# Nanobody design against a bacterial BrnT family toxin

Target, a BrnT family toxin: MPSDIVCTVQENYVEHYSLGMEFEWDETKAATNQKKHGVSFEEAKTVFDNPLALIFDDEEHSVDEHREIIIGHSRNNRLLLVSYTERPNAIRIISARLATRREREDYEQNAF

Starting nanobody, numbered sequentially: EVQLVESGGGLVQAGGSLRLSCVASGITGKLKNMAWYRQPPGNERDWVATIIASVTNYADSVKGRFTVSRDNAKNTLYLQMNSLEPEDTATYYCWDVNRNIWGQGTLVTVSS

Backbone model:
Amino acid sequence: MPSDIVCTVQENYVEHYSLGMEFEWDETKAATNQKKHGVSFEEAKTVFDNPLALIFDDEEHSVDEHREIIIGHSRNNRLLLVSYTERPNAIRIISARLATRREREDYEQNAF
Amino acid sequence: EVQLVESGGGLVQAGGSLRLSCVASGITGKLKNMAWYRQPPGNERDWVATIIASVTNYADSVKGRFTVSRDNAKNTLYLQMNSLEPEDTATYYCWDVNRNIWGQGTLVTVSS
Repeated sequence: MPSDIVCTVQENYVEHYSLGMEFEWDETKAATNQKKHGVSFEEAKTVFDNPLALIFDDEEHSVDEHREIIIGHSRNNRLLLVSYTERPNAIRIISARLATRREREDYEQNAF
Repeated sequence: EVQLVESGGGLVQAGGSLRLSCVASGITGKLKNMAWYRQPPGNERDWVATIIASVTNYADSVKGRFTVSRDNAKNTLYLQMNSLEPEDTATYYCWDVNRNIWGQGTLVTVSS
């Protein structure tokens, strides 16, 4: 019996364990995001350790899945916006970028 | 008007357990980033635990003994406290980080 029939459930996603939490993402999207925005998804997940992070619904992209945006400082002390969705056993990171000047001002004034 | 109300505090012997609840009322959305803080007698307010999406984080002093969880259907945040020590004696507050709203606190006293 071929064992490869039993092996894999999600070929495009690699689970990433950090701070006792399970994260997942598409490695191709992570590479594209790093090129485009200068932000790795490894850095993006550290925003979820920040107690001062703020979370908002992404209603424009929440058709068949609940997408949210978290804004907060990463462990590298950069203010990031991270688009993600909750899965039953993981946080799936979709994209990440630096906050714009306006977003930083709104974040610093609690005006989001 | 939005309010957070903690309950479940009380007197417990060392080694015991308590479950704190924080019920949010008057909100027009979901609980997002929520946290538990505590203030020991005569001391400053200290971070205990955070739940951001499904990502939980804990202060080193409570890791492995405390569990934070959230029931979105009831707009309620929980803190399960096990293996309580006298040093856990404090007033426990919940904090809705996005809305910057604190509850009134619930007193936990752990006797030796």

All structures and changes in binding described here were predicted computationally, not measured.

## Round 1: p.Asn33Ser/p.Ser54Ile/p.Thr56Phe

The binder's Asn33, in CDR1, hydrogen-bonded to the target backbone at Pro51 and Ala53. In CDR2, Ser54 hydrogen-bonded to target Glu86, and Thr56 grazed target Leu19.

The modelled interaction got stronger, and this became the baseline. Ser33 kept the Ala53 bond, Phe56 found no lasting partner, and Ile54 settled against target Met21, Ala90 and Ile91. Covering that nonpolar patch plausibly helped, although the replacements were not tested separately.

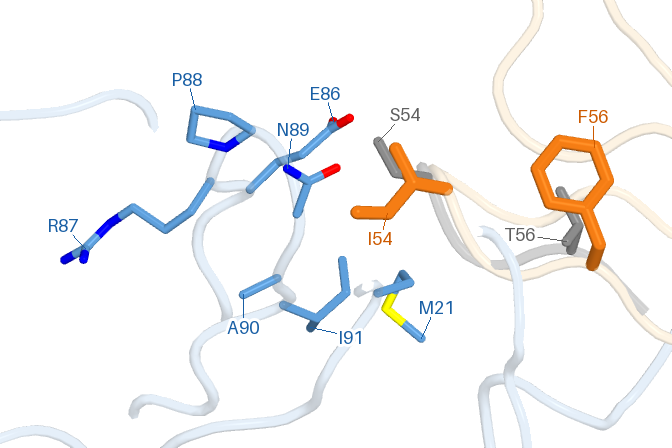
Binder p.Ser54Ile/p.Thr56Phe near target Met21, Glu86, Ala90 and Ile91, with old side chains gray, new ones orange and target residues blue. Throughout, dashed lines are the polar contacts of just the one model drawn; the text counts only contacts that most of the models share.

## Round 2: p.Ile52Val/p.Phe56Tyr/p.Trp95Leu/p.Val97Ser

Binder Ile52 lay against target Phe48 and Ile55, while Phe56 was free. In CDR3, Trp95 and Val97 touched target Leu52, with Val97 also reaching Leu54.

The calculation favored this set, which was carried forward. Val52 retained Phe48, and neither Tyr56 nor Leu95 held a contact. Ser97 hydrogen-bonded to the target's Pro51 backbone, and binder Ala53 gained target Phe48. Smaller side chains may have allowed a better fit.

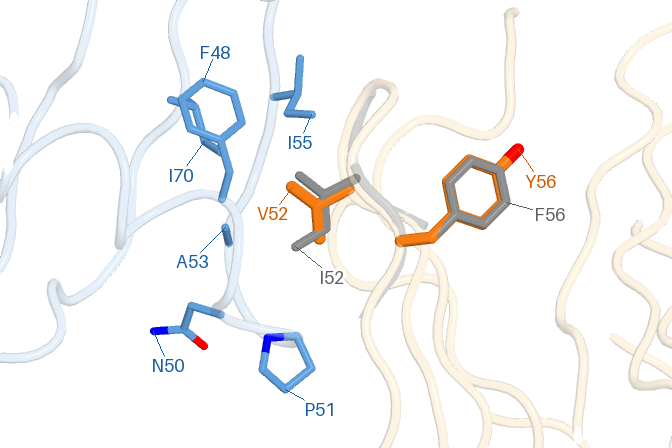
Binder p.Ile52Val/p.Phe56Tyr near target Phe48, Ile55 and Ile70.

## Round 3: p.Lys32His/p.Asn100Tyr

Binder Lys32, in CDR1, rested on target Ile55 and formed salt bridges with target Asp57 and Glu68. Asn100, in CDR3, brushed target Asn110.

The predicted interaction became much weaker, so the baseline stood. Tyr100 leaned on Asn110, and His32 kept Ile55 but lost the salt bridges. Short and mostly neutral, histidine was probably a poor partner for these acids.

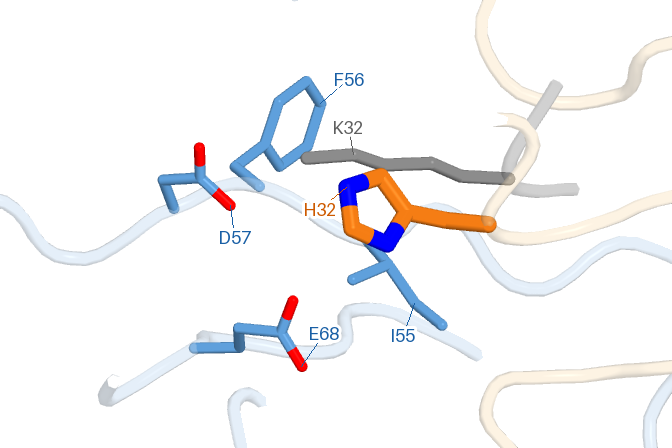
Binder p.Lys32His beside target Ile55, Asp57 and Glu68.

## Round 4: p.Thr50Ser/p.Leu95Tyr

Binder Thr50, in CDR2, sat against target Pro51, while Leu95 had no stable partner.

This pair strengthened the modelled interaction and became the baseline. Ser50 still met Pro51, Tyr95 just reached target Leu52, and Ser97 moved its hydrogen bond to the target's Ala53 backbone. These modest changes do not clearly explain the gain.

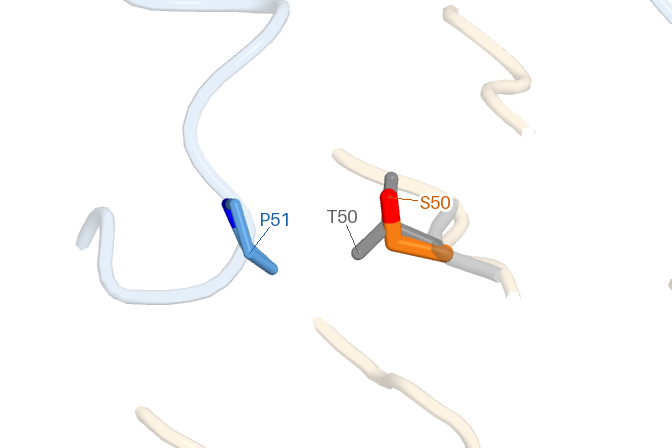
Binder p.Thr50Ser at target Pro51, with the old binder superimposed on the new pose.

## Round 5: p.Ser50Asp/p.Ser97Thr

Binder Ser50 contacted target Pro51. Ser97 touched target Leu52 and bonded to the target's Ala53 backbone.

The calculation strongly disfavored the pair, and it was dropped. The binder shifted position, with Asp50 still on Pro51. Thr97 touched target Leu52 and Leu54 without the backbone bond, and binder Asn57 lost a hydrogen bond to target Asp49. Placing a charge against proline may have added to the cost.

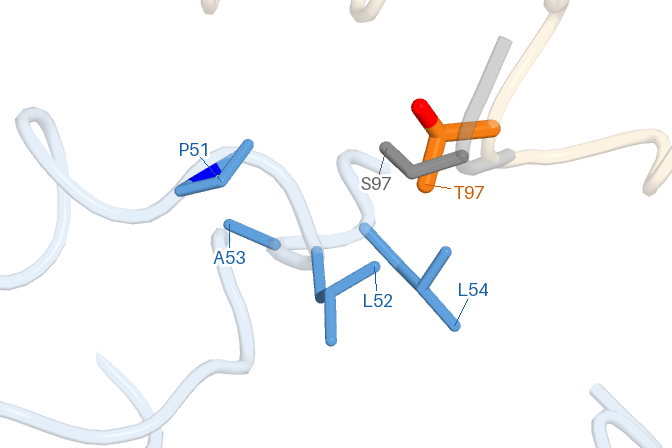
Binder p.Ser97Thr beside target Leu52, Ala53 and Leu54.

## Round 6: p.Ile54Lys/p.Val55Leu

Binder Ile54 covered target Met21, Ala90 and Ile91, and neighboring Val55 met target Phe48.

Predicted binding weakened sharply, leaving the baseline unchanged. Lys54 formed a salt bridge with target Glu86 but left Ala90 and Ile91, while Leu55 added target Phe23 and Ile91. These gains apparently could not offset losing isoleucine's fit and the bond from binder Asn57 to target Asp49.

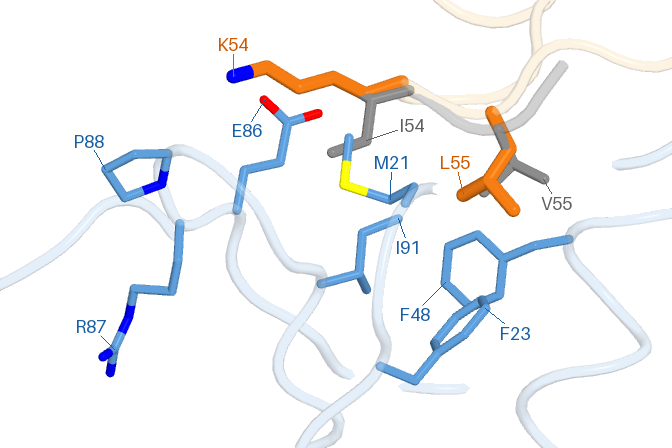
Binder p.Ile54Lys/p.Val55Leu among target Met21, Phe23, Phe48, Glu86 and Ile91.

## Round 7: p.Tyr56Phe/p.Ser97His

In the baseline, binder Tyr56 lay against target Ser18, and Ser97 bonded to the target's Ala53 backbone.

The modelled interaction was far weaker, and neither replacement was kept. Phe56 lost Ser18, and His97 touched target Leu52 and Leu54 without the hydrogen bond. As with threonine, extra bulk at 97 seemed a poor exchange for serine's backbone bond.

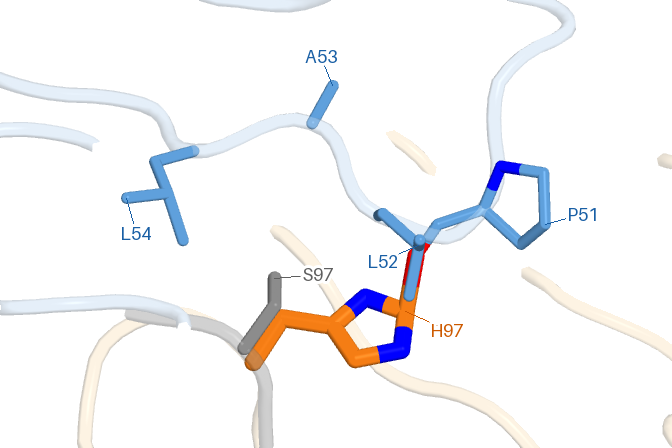
Binder p.Ser97His beside target Leu52, Ala53 and Leu54.

## Round 8: p.Ala53Met/p.Asn57Tyr

Binder Ala53 nestled against target Phe48 and Tyr84, while Asn57 hydrogen-bonded to target Asp49.

The variant was heavily disfavored by the calculation and set aside. It could not be placed reliably, so its contacts were unknown. Methionine may have overfilled the space beside the aromatic rings, or tyrosine may have disrupted the Asp49 bond.

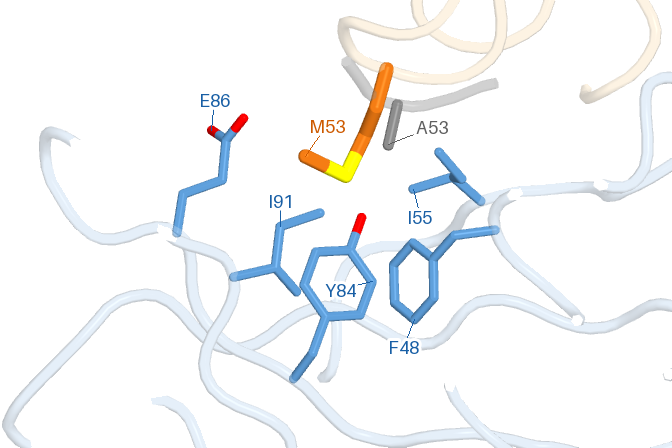
Binder p.Ala53Met near target Phe48 and Tyr84.

## Round 9: p.Ser97Asp/p.Asn98Asp

Binder Ser97 and Asn98 bonded to the target backbone at Ala53 and Ile55, respectively. Asn98 also touched the target's Leu54 and Ile55.

A large loss in predicted binding ruled this pair out, and no dependable arrangement emerged. Aspartate normally cannot donate a hydrogen bond, and burying adjacent negative charges beside leucines would probably be costly.

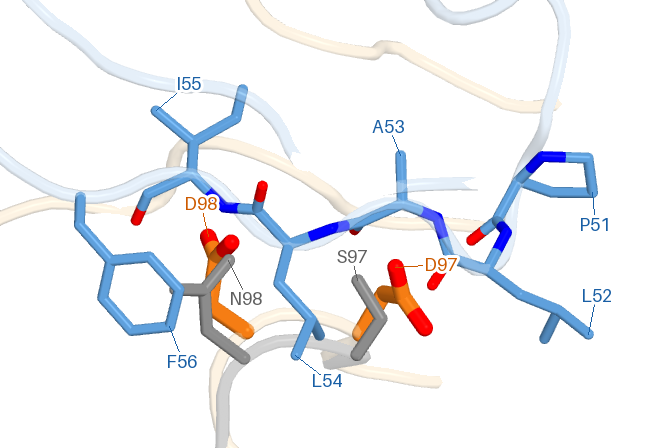
Binder p.Ser97Asp/p.Asn98Asp along target Pro51 to Phe56, with the variant superimposed on the earlier design's pose.

## Round 10: p.Val55Phe/p.Tyr56Leu

Binder Val55 touched target Phe48, and Tyr56 touched target Ser18.

The modelled interaction got weaker, so the baseline remained. Phe55 added target Met21, and Leu56 bonded to Ser18 through its own backbone. As in round 6, binder Asn57 traded target Asp49 for the Phe48 backbone, suggesting that bulk at 55 might displace the loop.

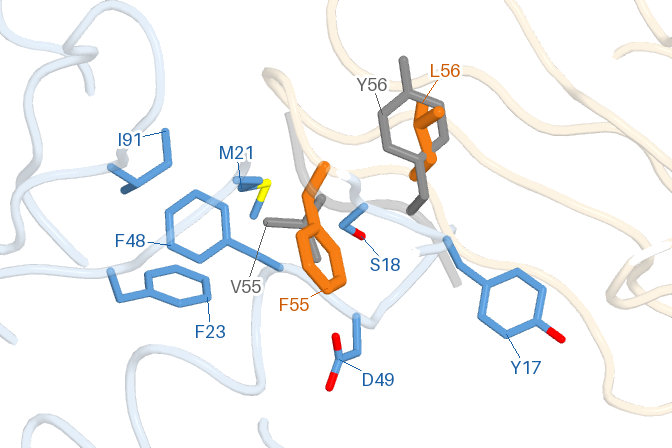
Binder p.Val55Phe/p.Tyr56Leu near target Ser18, Met21 and Phe48.

## Round 11: p.Lys32Arg/p.Ile54Ser/p.Tyr56Thr/p.Ser97Val

Binder Lys32 paired with target Glu68, Ile54 covered the patch around target Met21, Tyr56 met target Ser18, and Ser97 bonded to target Ala53.

The calculation disfavored this combination, which was discarded. Arg32 paired with target Asp57 instead, and Thr56 had no consistent contact. Ser54 regained target Glu86 but abandoned the nonpolar patch, while Val97 touched target Leu52 and Leu54 without a hydrogen bond. Undoing several earlier replacements probably contributed, so arginine alone could not be blamed.

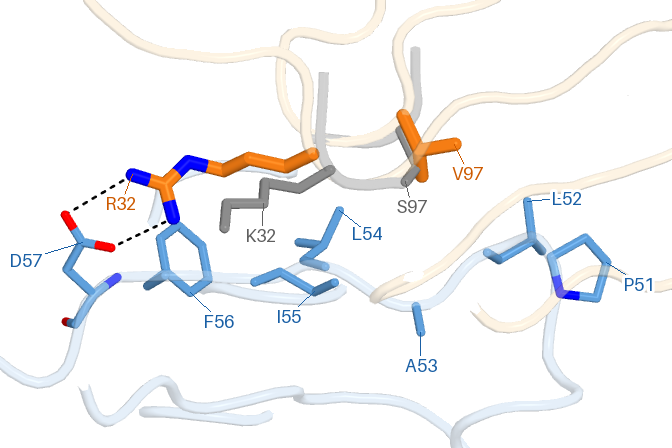
Binder p.Lys32Arg/p.Ser97Val near target Leu52, Leu54, Ile55 and Asp57.

## Round 12: p.Lys32Phe/p.Val55Ile/p.Tyr56Leu/p.Asn57Thr

Binder Lys32, Val55, Tyr56 and Asn57 engaged target Glu68, Phe48, Ser18 and Asp49, respectively.

Predicted binding declined, and the baseline was retained. Ile55 added target Met21, Phe23 and Ile91, while Leu56 skimmed target Tyr17. Phe32 stayed on target Ile55 without a salt bridge, and Thr57 touched Asp49 without a hydrogen bond. The lost polar pairings likely outweighed the wider nonpolar contact.

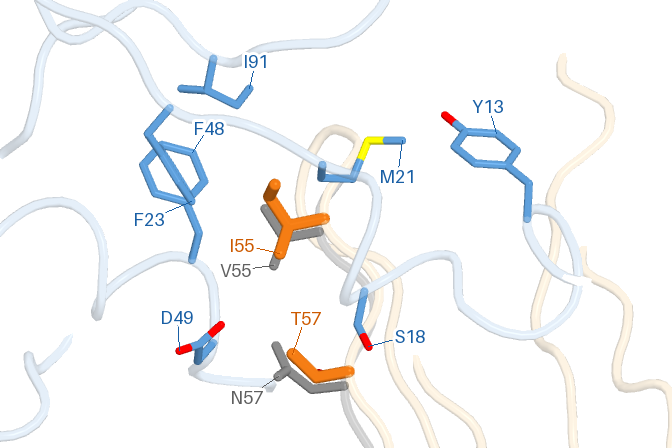
Binder p.Val55Ile/p.Asn57Thr near target Met21, Phe23, Phe48, Asp49 and Ile91.

## Round 13: p.Ser33Asn/p.Ser50Glu/p.Asn100Leu

Binder Ser33 and Asn100 bonded to the target backbone at Ala53 and Asn110, respectively, and Ser50 met target Pro51.

The modelled interaction weakened greatly, and the set was rejected. Its placement was uncertain. Asn33 had been tolerated at the start, so suspicion fell more on another acid beside Pro51, or on leucine's inability to form side-chain hydrogen bonds.

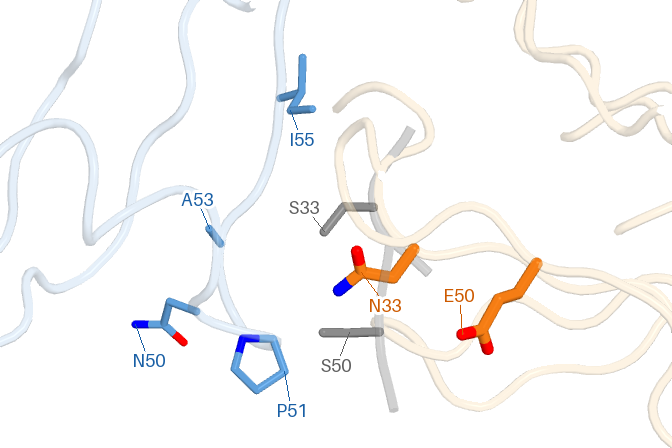
Binder p.Ser33Asn/p.Ser50Glu near target Pro51 and Ala53.

## Round 14: p.Ser50Val/p.Ile54Phe/p.Tyr58Ile/p.Asn100Phe

Binder Ser50 touched target Pro51, Ile54 covered the target's Met21 patch, and Asn100 bonded to target Asn110. Tyr58, in CDR2, had no regular partner.

This set was strongly disfavored by the calculation and went no further. With no trustworthy complex, the cause remained unclear. All the new side chains were hydrophobic, but their shapes may not have fitted.

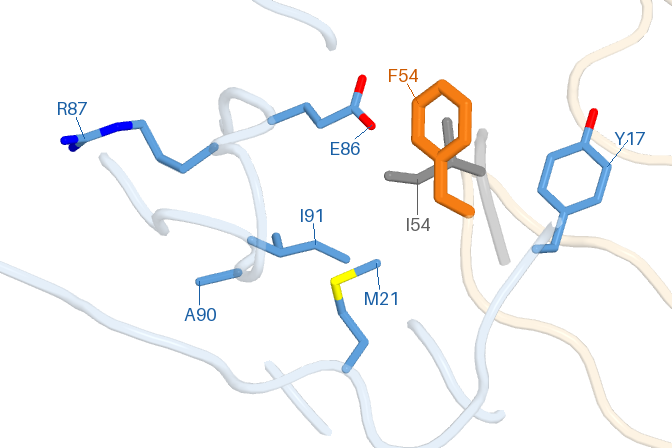
Binder p.Ile54Phe near target Met21, Ala90 and Ile91.

## Round 15: p.Ser33Arg/p.Tyr58Asn/p.Tyr95Met

Binder Ser33 bonded to the target's Ala53 backbone, Tyr58 was unengaged, and Tyr95 lightly touched target Leu52.

Predicted binding fell steeply, so the baseline held. The binder's position was unresolved. Arginine may have been too long for a site where serine and asparagine had both reached the target backbone.

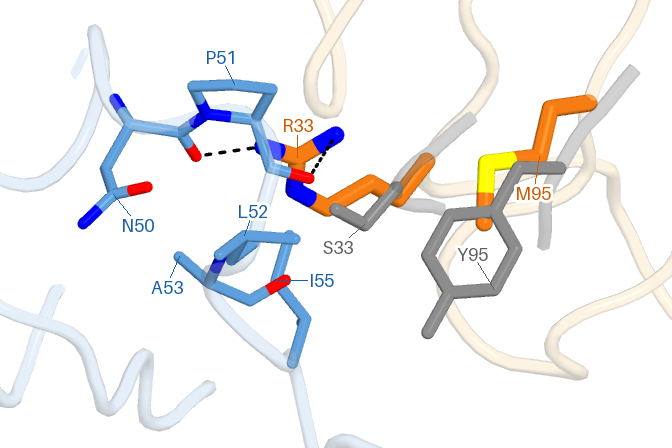
Binder p.Ser33Arg/p.Tyr95Met near target Pro51, Leu52 and Ala53.

## Round 16: p.Val52Ser/p.Ala53Gly/p.Ile54Thr/p.Tyr58Pro

Binder Val52 and Ala53 flanked target Phe48, Ile54 covered the target's Met21 patch, and Tyr58 had no persistent contact.

The modelled interaction was much weaker, and these replacements were abandoned. No credible binding geometry was found. The set removed nonpolar surface from CDR2, and glycine and proline may also have changed its backbone shape.

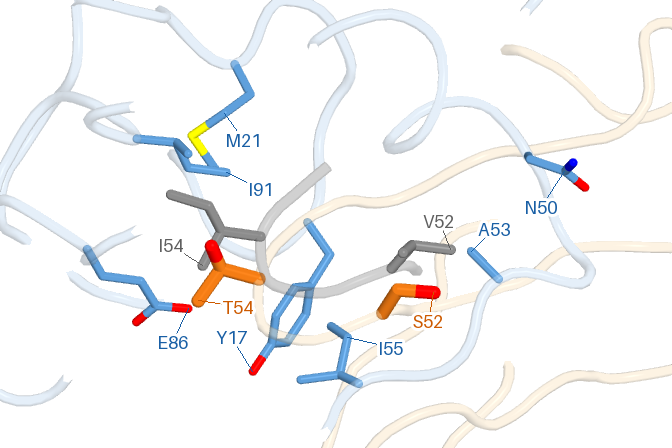
Binder p.Val52Ser/p.Ile54Thr near target Met21, Ile55 and Ile91.

## Round 17: p.Tyr56His/p.Asn98Thr

Binder Tyr56 rested on target Ser18. Asn98 touched target Leu54 and Ile55 and bonded to the latter's backbone.

The modelled interaction was essentially unchanged, and the baseline stayed. His56 grazed target Val14 and Tyr17, while Thr98 kept the backbone bond and met target Phe56. Binder Lys32 also gained a salt bridge with target Glu86. Preserving the backbone bond may explain the tolerance.

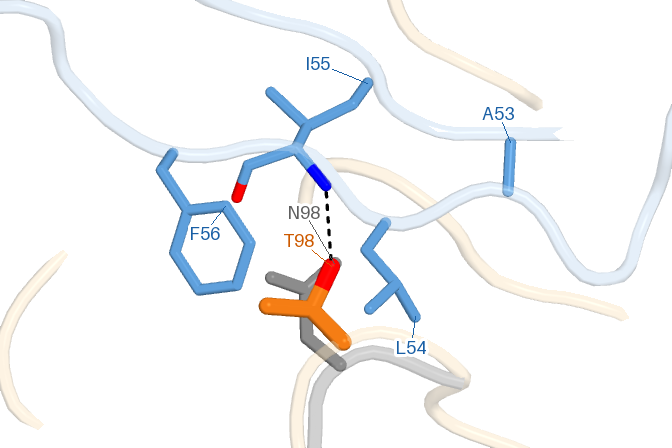
Binder p.Asn98Thr beside target Leu54, Ile55 and Phe56.

## The final design and the target's preferences

The round 4 design was the best overall, with a confidently modelled interface and far stronger predicted binding than the start. It carried p.Asn33Ser/p.Thr50Ser/p.Ile52Val/p.Ser54Ile/p.Thr56Tyr/p.Trp95Tyr/p.Val97Ser.

Final sequence: EVQLVESGGGLVQAGGSLRLSCVASGITGKLKSMAWYRQPPGNERDWVASIVAIVYNYADSVKGRFTVSRDNAKNTLYLQMNSLEPEDTATYYCYDSNRNIWGQGTLVTVSS

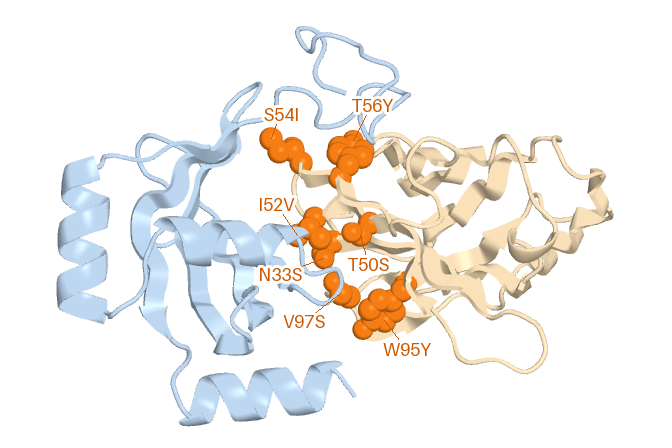
The final complex, with the target pale blue, the binder pale orange and side chains that differ from the start as orange spheres.

Because replacements always came in groups, preferences at single positions remained inferences. The predictions favored a compact, nonpolar CDR2, with Val52, Ala53 and Val55 around target Phe48, and Ile54 on target Met21, Ala90 and Ile91. Binder Ser50 and framework Trp47 met target Pro51.

Along the target's Ala53 to Ile55 backbone, the predictions favored small hydrogen-bonding side chains: serine at binder positions 33 and 97, and asparagine or perhaps threonine at 98. Binder Lys32 suited target Glu68, while Asn57 and Asn100 supplied hydrogen bonds to target Asp49 and Asn110.

The calculation disfavored variants with acids at binder positions 50, 97 or 98, larger residues at 53 or 55, or polar residues at 54. Extra nonpolar contact generally did not compensate for losing the baseline's hydrogen bonds or salt bridge.